Reading an antibody interface on FliS

The surface covered by this antibody Fv was a largely helical face of FliS, a flagellar secretion chaperone from Bacillus subtilis. It offered methionine and aromatic side chains interspersed with acidic and basic ones. All structures and binding effects described here were inferred by computation, and none was observed experimentally.

Target sequence: MAIQNPYTAYQQNSVNTATPGELTLMLYNGCLKFIRLAAQAIENDDMERKNENLIKAQNIIQELNFTLNRNIELSASMGAMYDYMYRRLVQANIKNDTGMLAEVEGYVTDFRDAWKQAIQSERKDRHGSGGIA

Starting design: VH: QVQLQQSGPRLVRPSQTLSLTCAISGDSISKLFAAHSWIRQSPSRGLEWLGRTTVLIEPSNYYAVSVKSRITVNPDTSRNQFTLQLNSVTPEDTALYYCARNGDEEGQSQIFEYWGQGTLVTVSS VL: QSALTQPASVSGSPGQSITISCTGTSSDVGYYISVSWYQQHPDKAPKVLLYDNSKRLSGVSSRFSGSKSGNTASLTISGLQAEDQADYHCSSYATGSRHVFGGGTKLTVL

Backbone model:
Amino acid sequence: MAIQNPYTAYQQNSVNTATPGELTLMLYNGCLKFIRLAAQAIENDDMERKNENLIKAQNIIQELNFTLNRNIELSASMGAMYDYMYRRLVQANIKNDTGMLAEVEGYVTDFRDAWKQAIQSERKDRHGSGGIA
Amino acid sequence: QVQLQQSGPRLVRPSQTLSLTCAISGDSISKLFAAHSWIRQSPSRGLEWLGRTTVLIEPSNYYAVSVKSRITVNPDTSRNQFTLQLNSVTPEDTALYYCARNGDEEGQSQIFEYWGQGTLVTVSS
Amino acid sequence: QSALTQPASVSGSPGQSITISCTGTSSDVGYYISVSWYQQHPDKAPKVLLYDNSKRLSGVSSRFSGSKSGNTASLTISGLQAEDQADYHCSSYATGSRHVFGGGTKLTVL
Repeated sequence: MAIQNPYTAYQQNSVNTATPGELTLMLYNGCLKFIRLAAQAIENDDMERKNENLIKAQNIIQELNFTLNRNIELSASMGAMYDYMYRRLVQANIKNDTGMLAEVEGYVTDFRDAWKQAIQSERKDRHGSGGIA
Repeated sequence: QVQLQQSGPRLVRPSQTLSLTCAISGDSISKLFAAHSWIRQSPSRGLEWLGRTTVLIEPSNYYAVSVKSRITVNPDTSRNQFTLQLNSVTPEDTALYYCARNGDEEGQSQIFEYWGQGTLVTVSS
Repeated sequence: QSALTQPASVSGSPGQSITISCTGTSSDVGYYISVSWYQQHPDKAPKVLLYDNSKRLSGVSSRFSGSKSGNTASLTISGLQAEDQADYHCSSYATGSRHVFGGGTKLTVL
């Protein structure tokens, strides 16, 4: 019996029409959601919900790191950034430190927005060259 | 040791574009998690963050809502510098302009540790 | 208008303690939003004193301390000295990956 990642159900329901770039964007947005829920749980002194949500955020960071393209120097730099984010989330979980969560939220937001702009630019290029709509 | 050196004109006429440059020495603009910003200061508005760029997360620029329609911040990795362009300036854009870089240590990415010397820009006829 | 509200000025005598407040909305100061504090002497760029509400940068005196409660952050300077006379600015890294600053507080040492 397979253990289902809660994000897997979301992906299956949304992914029927999503491109690979849109799937990555969904991972970034999911990571941000779980970080924010964990920060709220810390403020409410809810250790169980904090840990649950941080484990989900950490799993998303590991998935992003696992799927990096390893044949480009930029991919090595991104891998180092994901490794840092993962370690920082672990420390935030141990110390109940919302400042560390805010730091990682900032990085994930930047990565998401860069990715969103990149896939939007690629879509314009394809539709512009196709010219057929 | 990281140092930021600013250059650019000190007088700009209304409706023109304000352009400033910030050169970085002692470290790379492309360092992991480095972020570079423009901040201005005036008596009426105090310190006001305008925007930032992050090279390794391309393209990832953030701008303050108040200037979002007029501002561009661009890195130039080959010269280890970044620029501010602010279009359609008015006398309300008269201010002391700073460039800045975030902190290097863990947890310090959201503060401005390194500052340029400042450039007083006057917008008038 | 600044997104964060600070008193325009405060004063104190050498050896006393003073506190500068920084108040904003829950999205600018509340919840887990990190607040930082800068000191600015005349004709100089701001210098960061505290980040993440209360953490001091290396080399900053333990006379500077910070706290946050609700939507208000506070900078406290104990053992006030003449060289503490400066402008003080609070800043936060607000939601949406944007920075906001307070209007600044002029500290006068009497």

Numbering runs sequentially along each chain. Binder residues are marked HC (heavy chain) or LC (light chain), and unmarked residues belong to FliS. Initially, HC Phe33 lay against Met81, Tyr84 and Tyr107, while salt bridges joined HC Arg52 to Asp110 and HC Glu106 to Arg87 and Arg88. Each step modified the incumbent, the best design so far, and its substitutions were kept only if the variant ranked higher.

Step 1, HC p.Ser60Ile with LC p.Tyr32Phe, ranked higher than the start and became the incumbent. In CDR-H2, HC Ile60 exchanged a hydrogen bond to the Asp110 backbone for packing against Asp113 and Ala114. In CDR-L1, LC Phe32 lost the hydrogen bond to Glu105 but kept its packing and added Leu101. Nonpolar contact may have outweighed the lost bonds, although the pose shifted and neither change was tested alone.

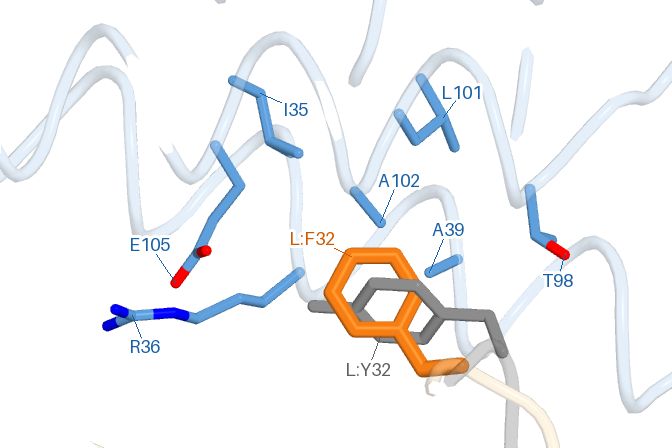
LC p.Tyr32Phe near Ala39, Leu101, Ala102 and Glu105, with the old side chain gray, the new one orange and target residues blue. In every panel, a dashed line is a polar contact in that particular model; a bond that most other predictions lack is treated as absent in the text.

Step 2, HC p.Ser109Trp, scored far below the incumbent. The CDR-H3 serine had nestled against Tyr107 and hydrogen-bonded to it, whereas the variant could not be placed reliably. The indole was probably too bulky for this space.

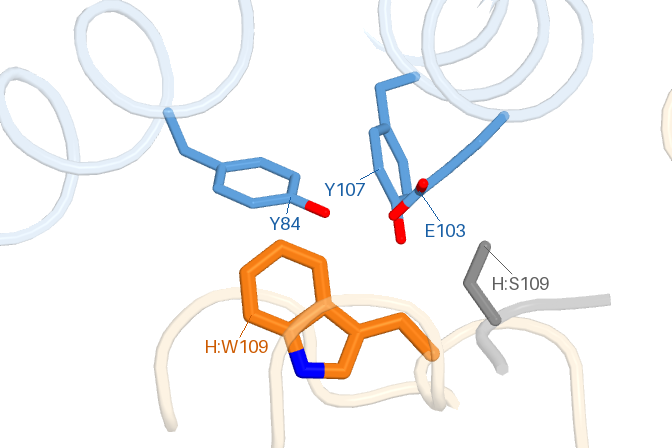
HC p.Ser109Trp beside Tyr84, Glu103 and Tyr107.

In step 3, HC p.Ser109Asn with LC p.Ser97Asn was predicted to be neutral. HC Asn109 still touched Tyr107 but lost the hydrogen bond. In CDR-L3, LC Asn97 bonded to Asp110 and the Gly106 backbone, where serine had only grazed the surface. Gains and losses may have cancelled.

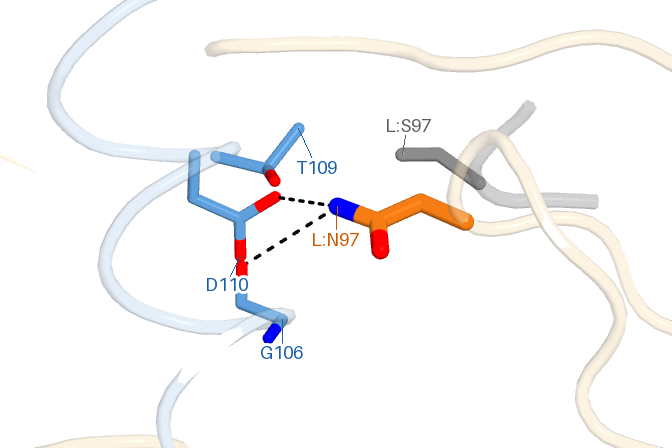
LC p.Ser97Asn with Gly106, Thr109 and Asp110.

Step 4 combined HC p.Glu106Pro with LC p.Tyr31Leu and was predicted to weaken binding greatly. The old side chains had rested on Tyr84 and on Glu43 and Thr98, respectively, and no dependable pose emerged without them. Proline may have distorted CDR-H3, but its effect was not isolated.

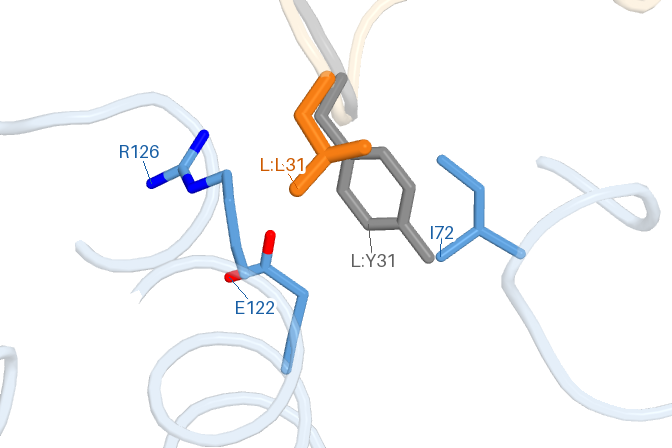
LC p.Tyr31Leu near Ile72, Glu122 and Arg126, with the old binder overlaid on the new pose.

Step 5, HC p.Leu32Val with HC p.Pro59Lys, ranked level with the incumbent. HC Val32 met Arg87 instead of Ser77 and Met81, and HC Lys59 brushed the target's N-terminus instead of bonding through its backbone to Gln117. Such different partners suggested another docking arrangement, so the tie said little about the original sites.

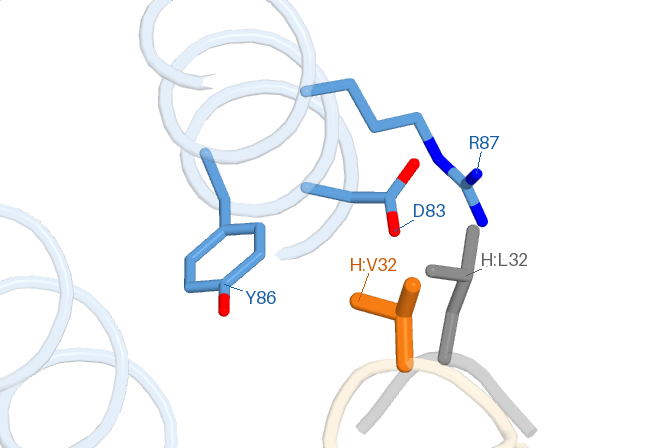
HC p.Leu32Val near Asp83, Tyr86 and Arg87, with the old binder overlaid on the new pose.

Step 6, HC p.Ile60Tyr with LC p.Tyr31Asn, was predicted to impair binding. HC Tyr60 kept the isoleucine's partners and added hydrogen bonds to Asp110, while LC Asn31 stayed on Glu43 and traded packing on Thr98 for a backbone bond. The pose moved, and the contacts did not explain the decline.

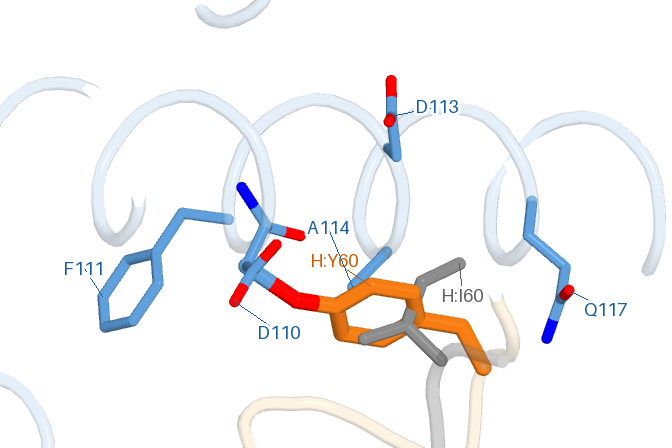
HC p.Ile60Tyr among Asp110, Asp113, Ala114 and Gln117.

With HC p.Ile57Phe and HC p.Pro59Tyr, step 7 scored about the same as the incumbent. HC Phe57 reached beyond Met78 to Phe111, Ala114 and Trp115, and HC Tyr59 preserved the backbone bond to Gln117. Broader hydrophobic contact thus brought no evident net gain.

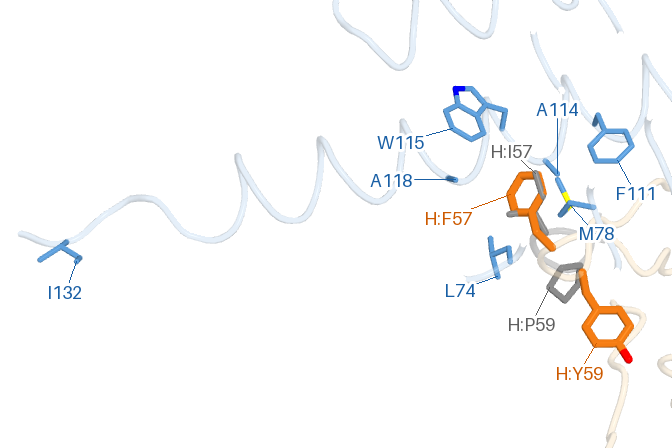
HC p.Ile57Phe and HC p.Pro59Tyr near Met78, Phe111, Ala114 and Trp115.

Step 8, LC p.Thr95Pro, was predicted to be beneficial and was carried forward. Neither residue made steady contact with FliS, so the effect was presumably indirect. Proline restricts the backbone and may have steadied CDR-L3.

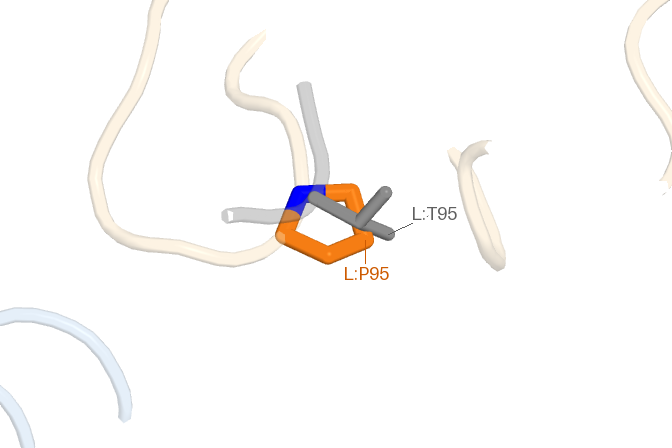
LC p.Thr95Pro, with no target residue close enough to draw.

Step 9, HC p.Glu106Ala, left the ranking essentially unchanged. Packing on Tyr84 and salt bridges to Arg87 and Arg88 gave way to a backbone bond to Arg70, and CDR-H2 met the target's N-terminus. Because the binder had moved, the tie did not establish that the bridges were dispensable in the original pose.

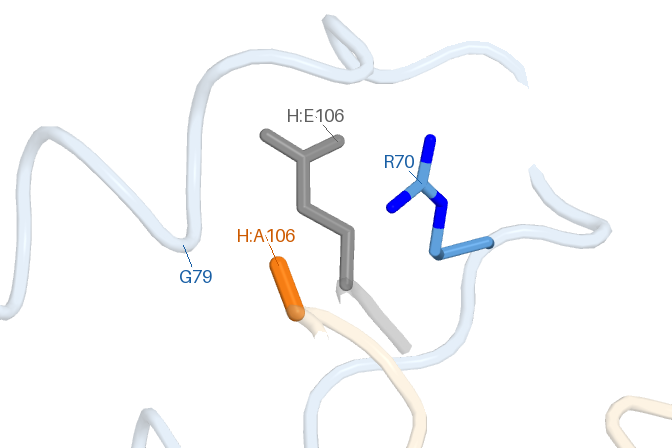
HC p.Glu106Ala near Arg70 and Gly79, with the old binder overlaid on the new pose.

Step 10 paired HC p.Leu32Tyr with LC p.Tyr31Arg and was predicted to be neutral. HC Tyr32 added Ala80 to its contacts with Ser77 and Met81. LC Arg31 bonded to the backbones of Ile42 and Glu43, where tyrosine had only skimmed Glu43. The cost of ordering a flexible arginine may have offset these gains.

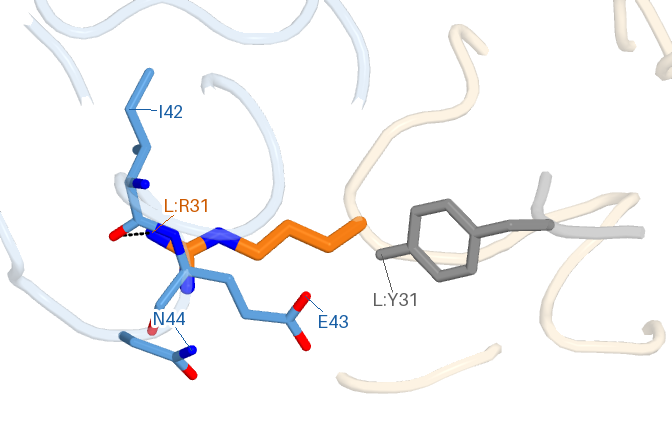
LC p.Tyr31Arg near Ile42, Glu43 and Asn44, with the old binder overlaid on the new pose.

Step 11 repeated HC p.Ser109Asn and LC p.Ser97Asn, now alongside LC Pro95, and tied with the incumbent. HC Asn109 bonded to the Glu103 backbone in place of Tyr107. LC Asn97 added packing on Thr109, but serine already bonded to Asp110 here, perhaps leaving little to gain.

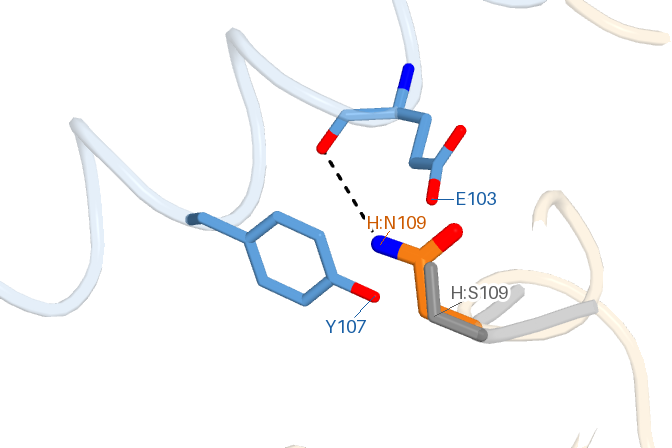
HC p.Ser109Asn beside Glu103 and Tyr107.

Step 12, HC p.Phe33Met with HC p.Glu106Tyr, was predicted to be strongly deleterious. It removed both the ring lying against Met81, Tyr84 and Tyr107 and the charge facing Arg87 and Arg88, and no trustworthy pose remained. Either loss, or the tyrosine's bulk, could have been responsible.

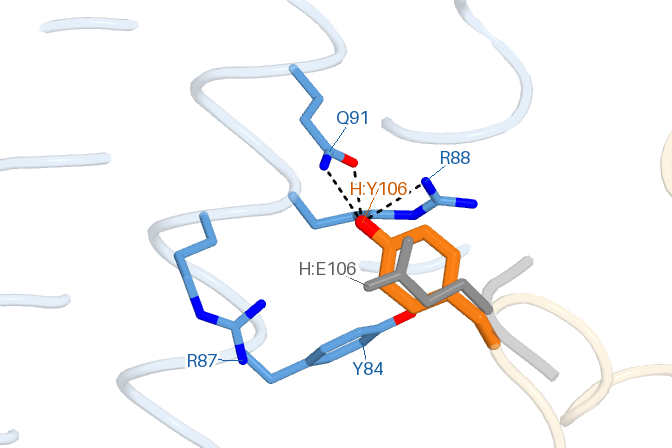
HC p.Glu106Tyr with Tyr84, Arg87, Arg88 and Gln91.

In step 13, HC p.Glu106Pro with HC p.Gln110His ranked lower. HC Pro106 stayed against Tyr84, but a backbone bond to Arg88 replaced the salt bridges. HC His110 retained the bond to the Ala102 backbone and added contact with Glu103. Proline, uncharged and rigid, seemed the likelier cause, though the pairing left this uncertain.

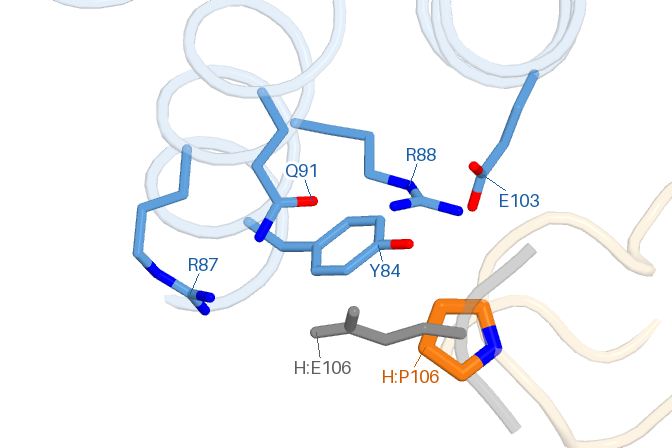
HC p.Glu106Pro near Tyr84, Arg87 and Arg88.

Step 14, HC p.Leu56Gln with HC p.Glu106Tyr, ranked far lower. HC Leu56 had lain against Met81, Asp110 and Phe111, a partly hydrophobic patch probably less suited to glutamine, and the glutamate's charge was again removed. The variant had no reliable pose. Its resemblance to step 12 cast suspicion on the shared tyrosine without isolating it.

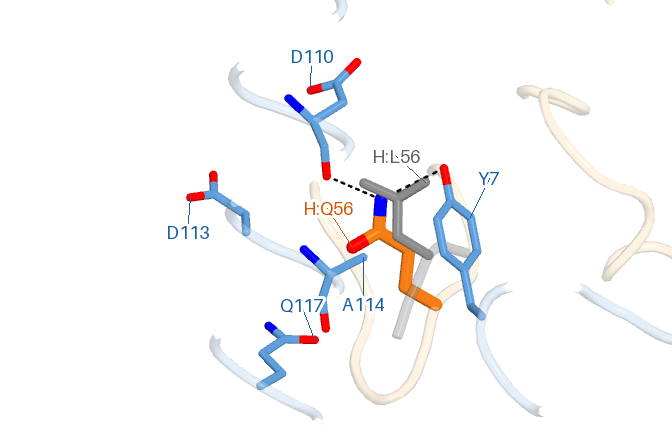
HC p.Leu56Gln near Tyr7, Asp110, Asp113 and Ala114, with the old binder overlaid on the new pose.

Step 15, HC p.Glu58Gly with HC p.Ser109Asn, was predicted to improve binding, and both were kept. HC Glu58 had only brushed Ala114, Gln117 and Ala118, and glycine made no steady contact. HC Asn109 again exchanged the Tyr107 hydrogen bond for one to the Glu103 backbone. Since this asparagine had appeared in neutral pairs, glycine may have helped, by relaxing CDR-H2 or removing a charge near an acidic helix.

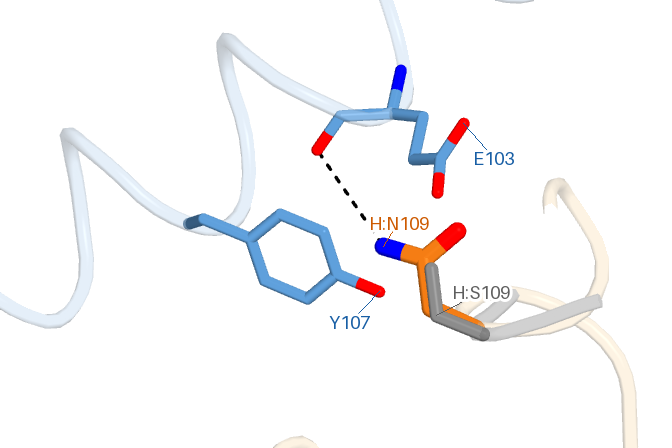
HC p.Ser109Asn with Glu103 and Tyr107.

Step 16, LC p.Ile33Ser with LC p.Ser97Asn, scored above the incumbent and replaced it. Neither residue at LC position 33 touched FliS steadily. LC Asn97 turned glancing contact into packing on Gly106 and Thr109, with hydrogen bonds to Asp110 and the Gly106 backbone. The longer amide plausibly bridged a gap, but its earlier neutral pairings suggested that the background or the partner substitution mattered.

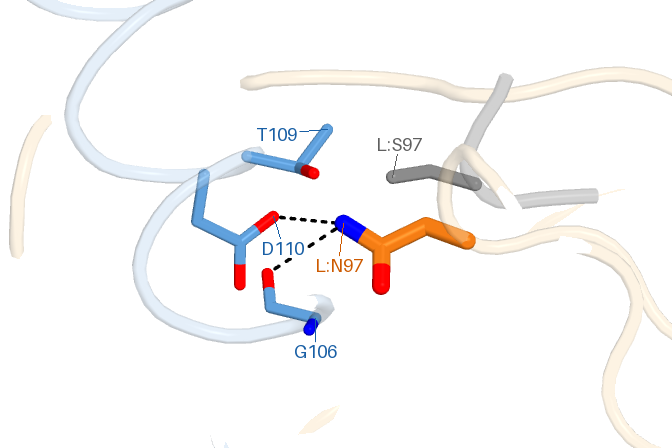
LC p.Ser97Asn beside Gly106, Thr109 and Asp110.

Step 17 joined HC p.Pro59Val, LC p.Tyr31Leu and LC p.Asn53Val, and was predicted to strengthen binding, so all were retained. HC Val59 kept the backbone bond to Gln117, while LC position 53 remained without steady contact. LC Leu31 held on to Ala39 and Gln40 but released Glu43 and Thr98. Thr98 instead packed against LC Phe32 and hydrogen-bonded to LC Ser33. A resettled CDR-L1 may have outweighed losses elsewhere, including the bond from HC Tyr62 to Asp110.

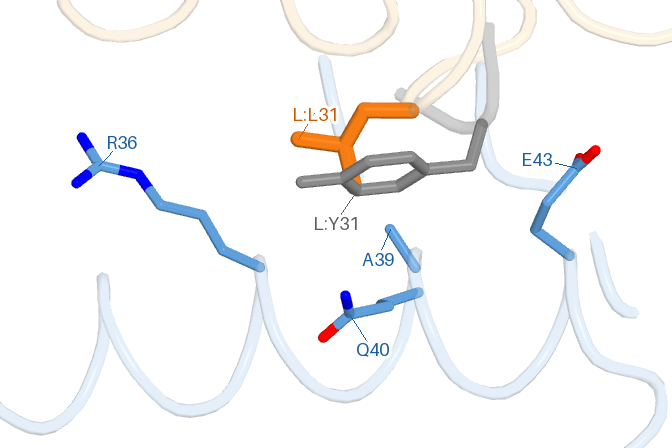
LC p.Tyr31Leu near Arg36, Ala39, Gln40 and Glu43.

The design from step 17 was the best overall and ranked far higher than the start. It carried HC Gly58, HC Val59, HC Ile60 and HC Asn109, together with LC Leu31, LC Phe32, LC Ser33, LC Val53, LC Pro95 and LC Asn97.

Final design: VH: QVQLQQSGPRLVRPSQTLSLTCAISGDSISKLFAAHSWIRQSPSRGLEWLGRTTVLIGVINYYAVSVKSRITVNPDTSRNQFTLQLNSVTPEDTALYYCARNGDEEGQNQIFEYWGQGTLVTVSS VL: QSALTQPASVSGSPGQSITISCTGTSSDVGLFSSVSWYQQHPDKAPKVLLYDVSKRLSGVSSRFSGSKSGNTASLTISGLQAEDQADYHCSSYAPGNRHVFGGGTKLTVL

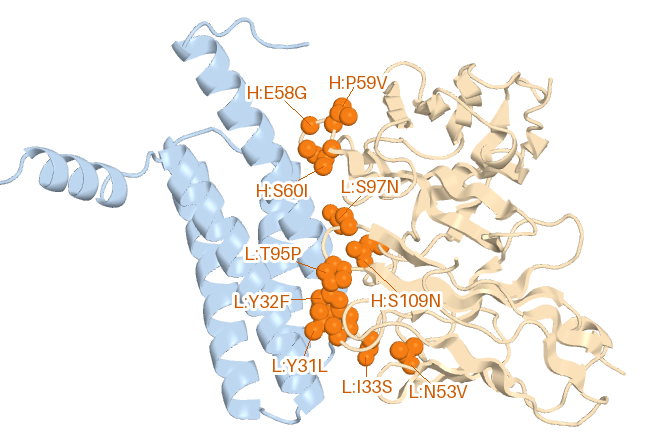
The whole final complex, with FliS pale blue, the binder pale orange and side chains that differ from the start as orange spheres.

Taken together, the predictions favored nonpolar packing in three regions: HC Leu32 and HC Phe33 around Met81, HC Ile57 and HC Ile60 around Ala114, and LC Leu31 and LC Phe32 around Ala39. The favored design also kept complementary charges, with HC Arg52 facing Asp110, HC Glu106 facing Arg87 and Arg88, and LC Lys55 facing Asp97. Compact polar residues suited the remaining sites, with HC Asn109 beside Tyr107, LC Asn97 at Asp110 and LC Ser33 at Thr98, while HC Tyr62 bonded to Asp113. Most of these preferences came from combined substitutions or unchanged residues, and only LC Pro95, away from the contacts, showed a predicted benefit alone.

The predictions disfavored tryptophan at HC position 109, combinations placing proline or tyrosine at HC position 106, and HC Tyr60 paired with LC Asn31. They also gave little reason to prefer a variant merely for touching more of FliS, particularly when its pose had moved.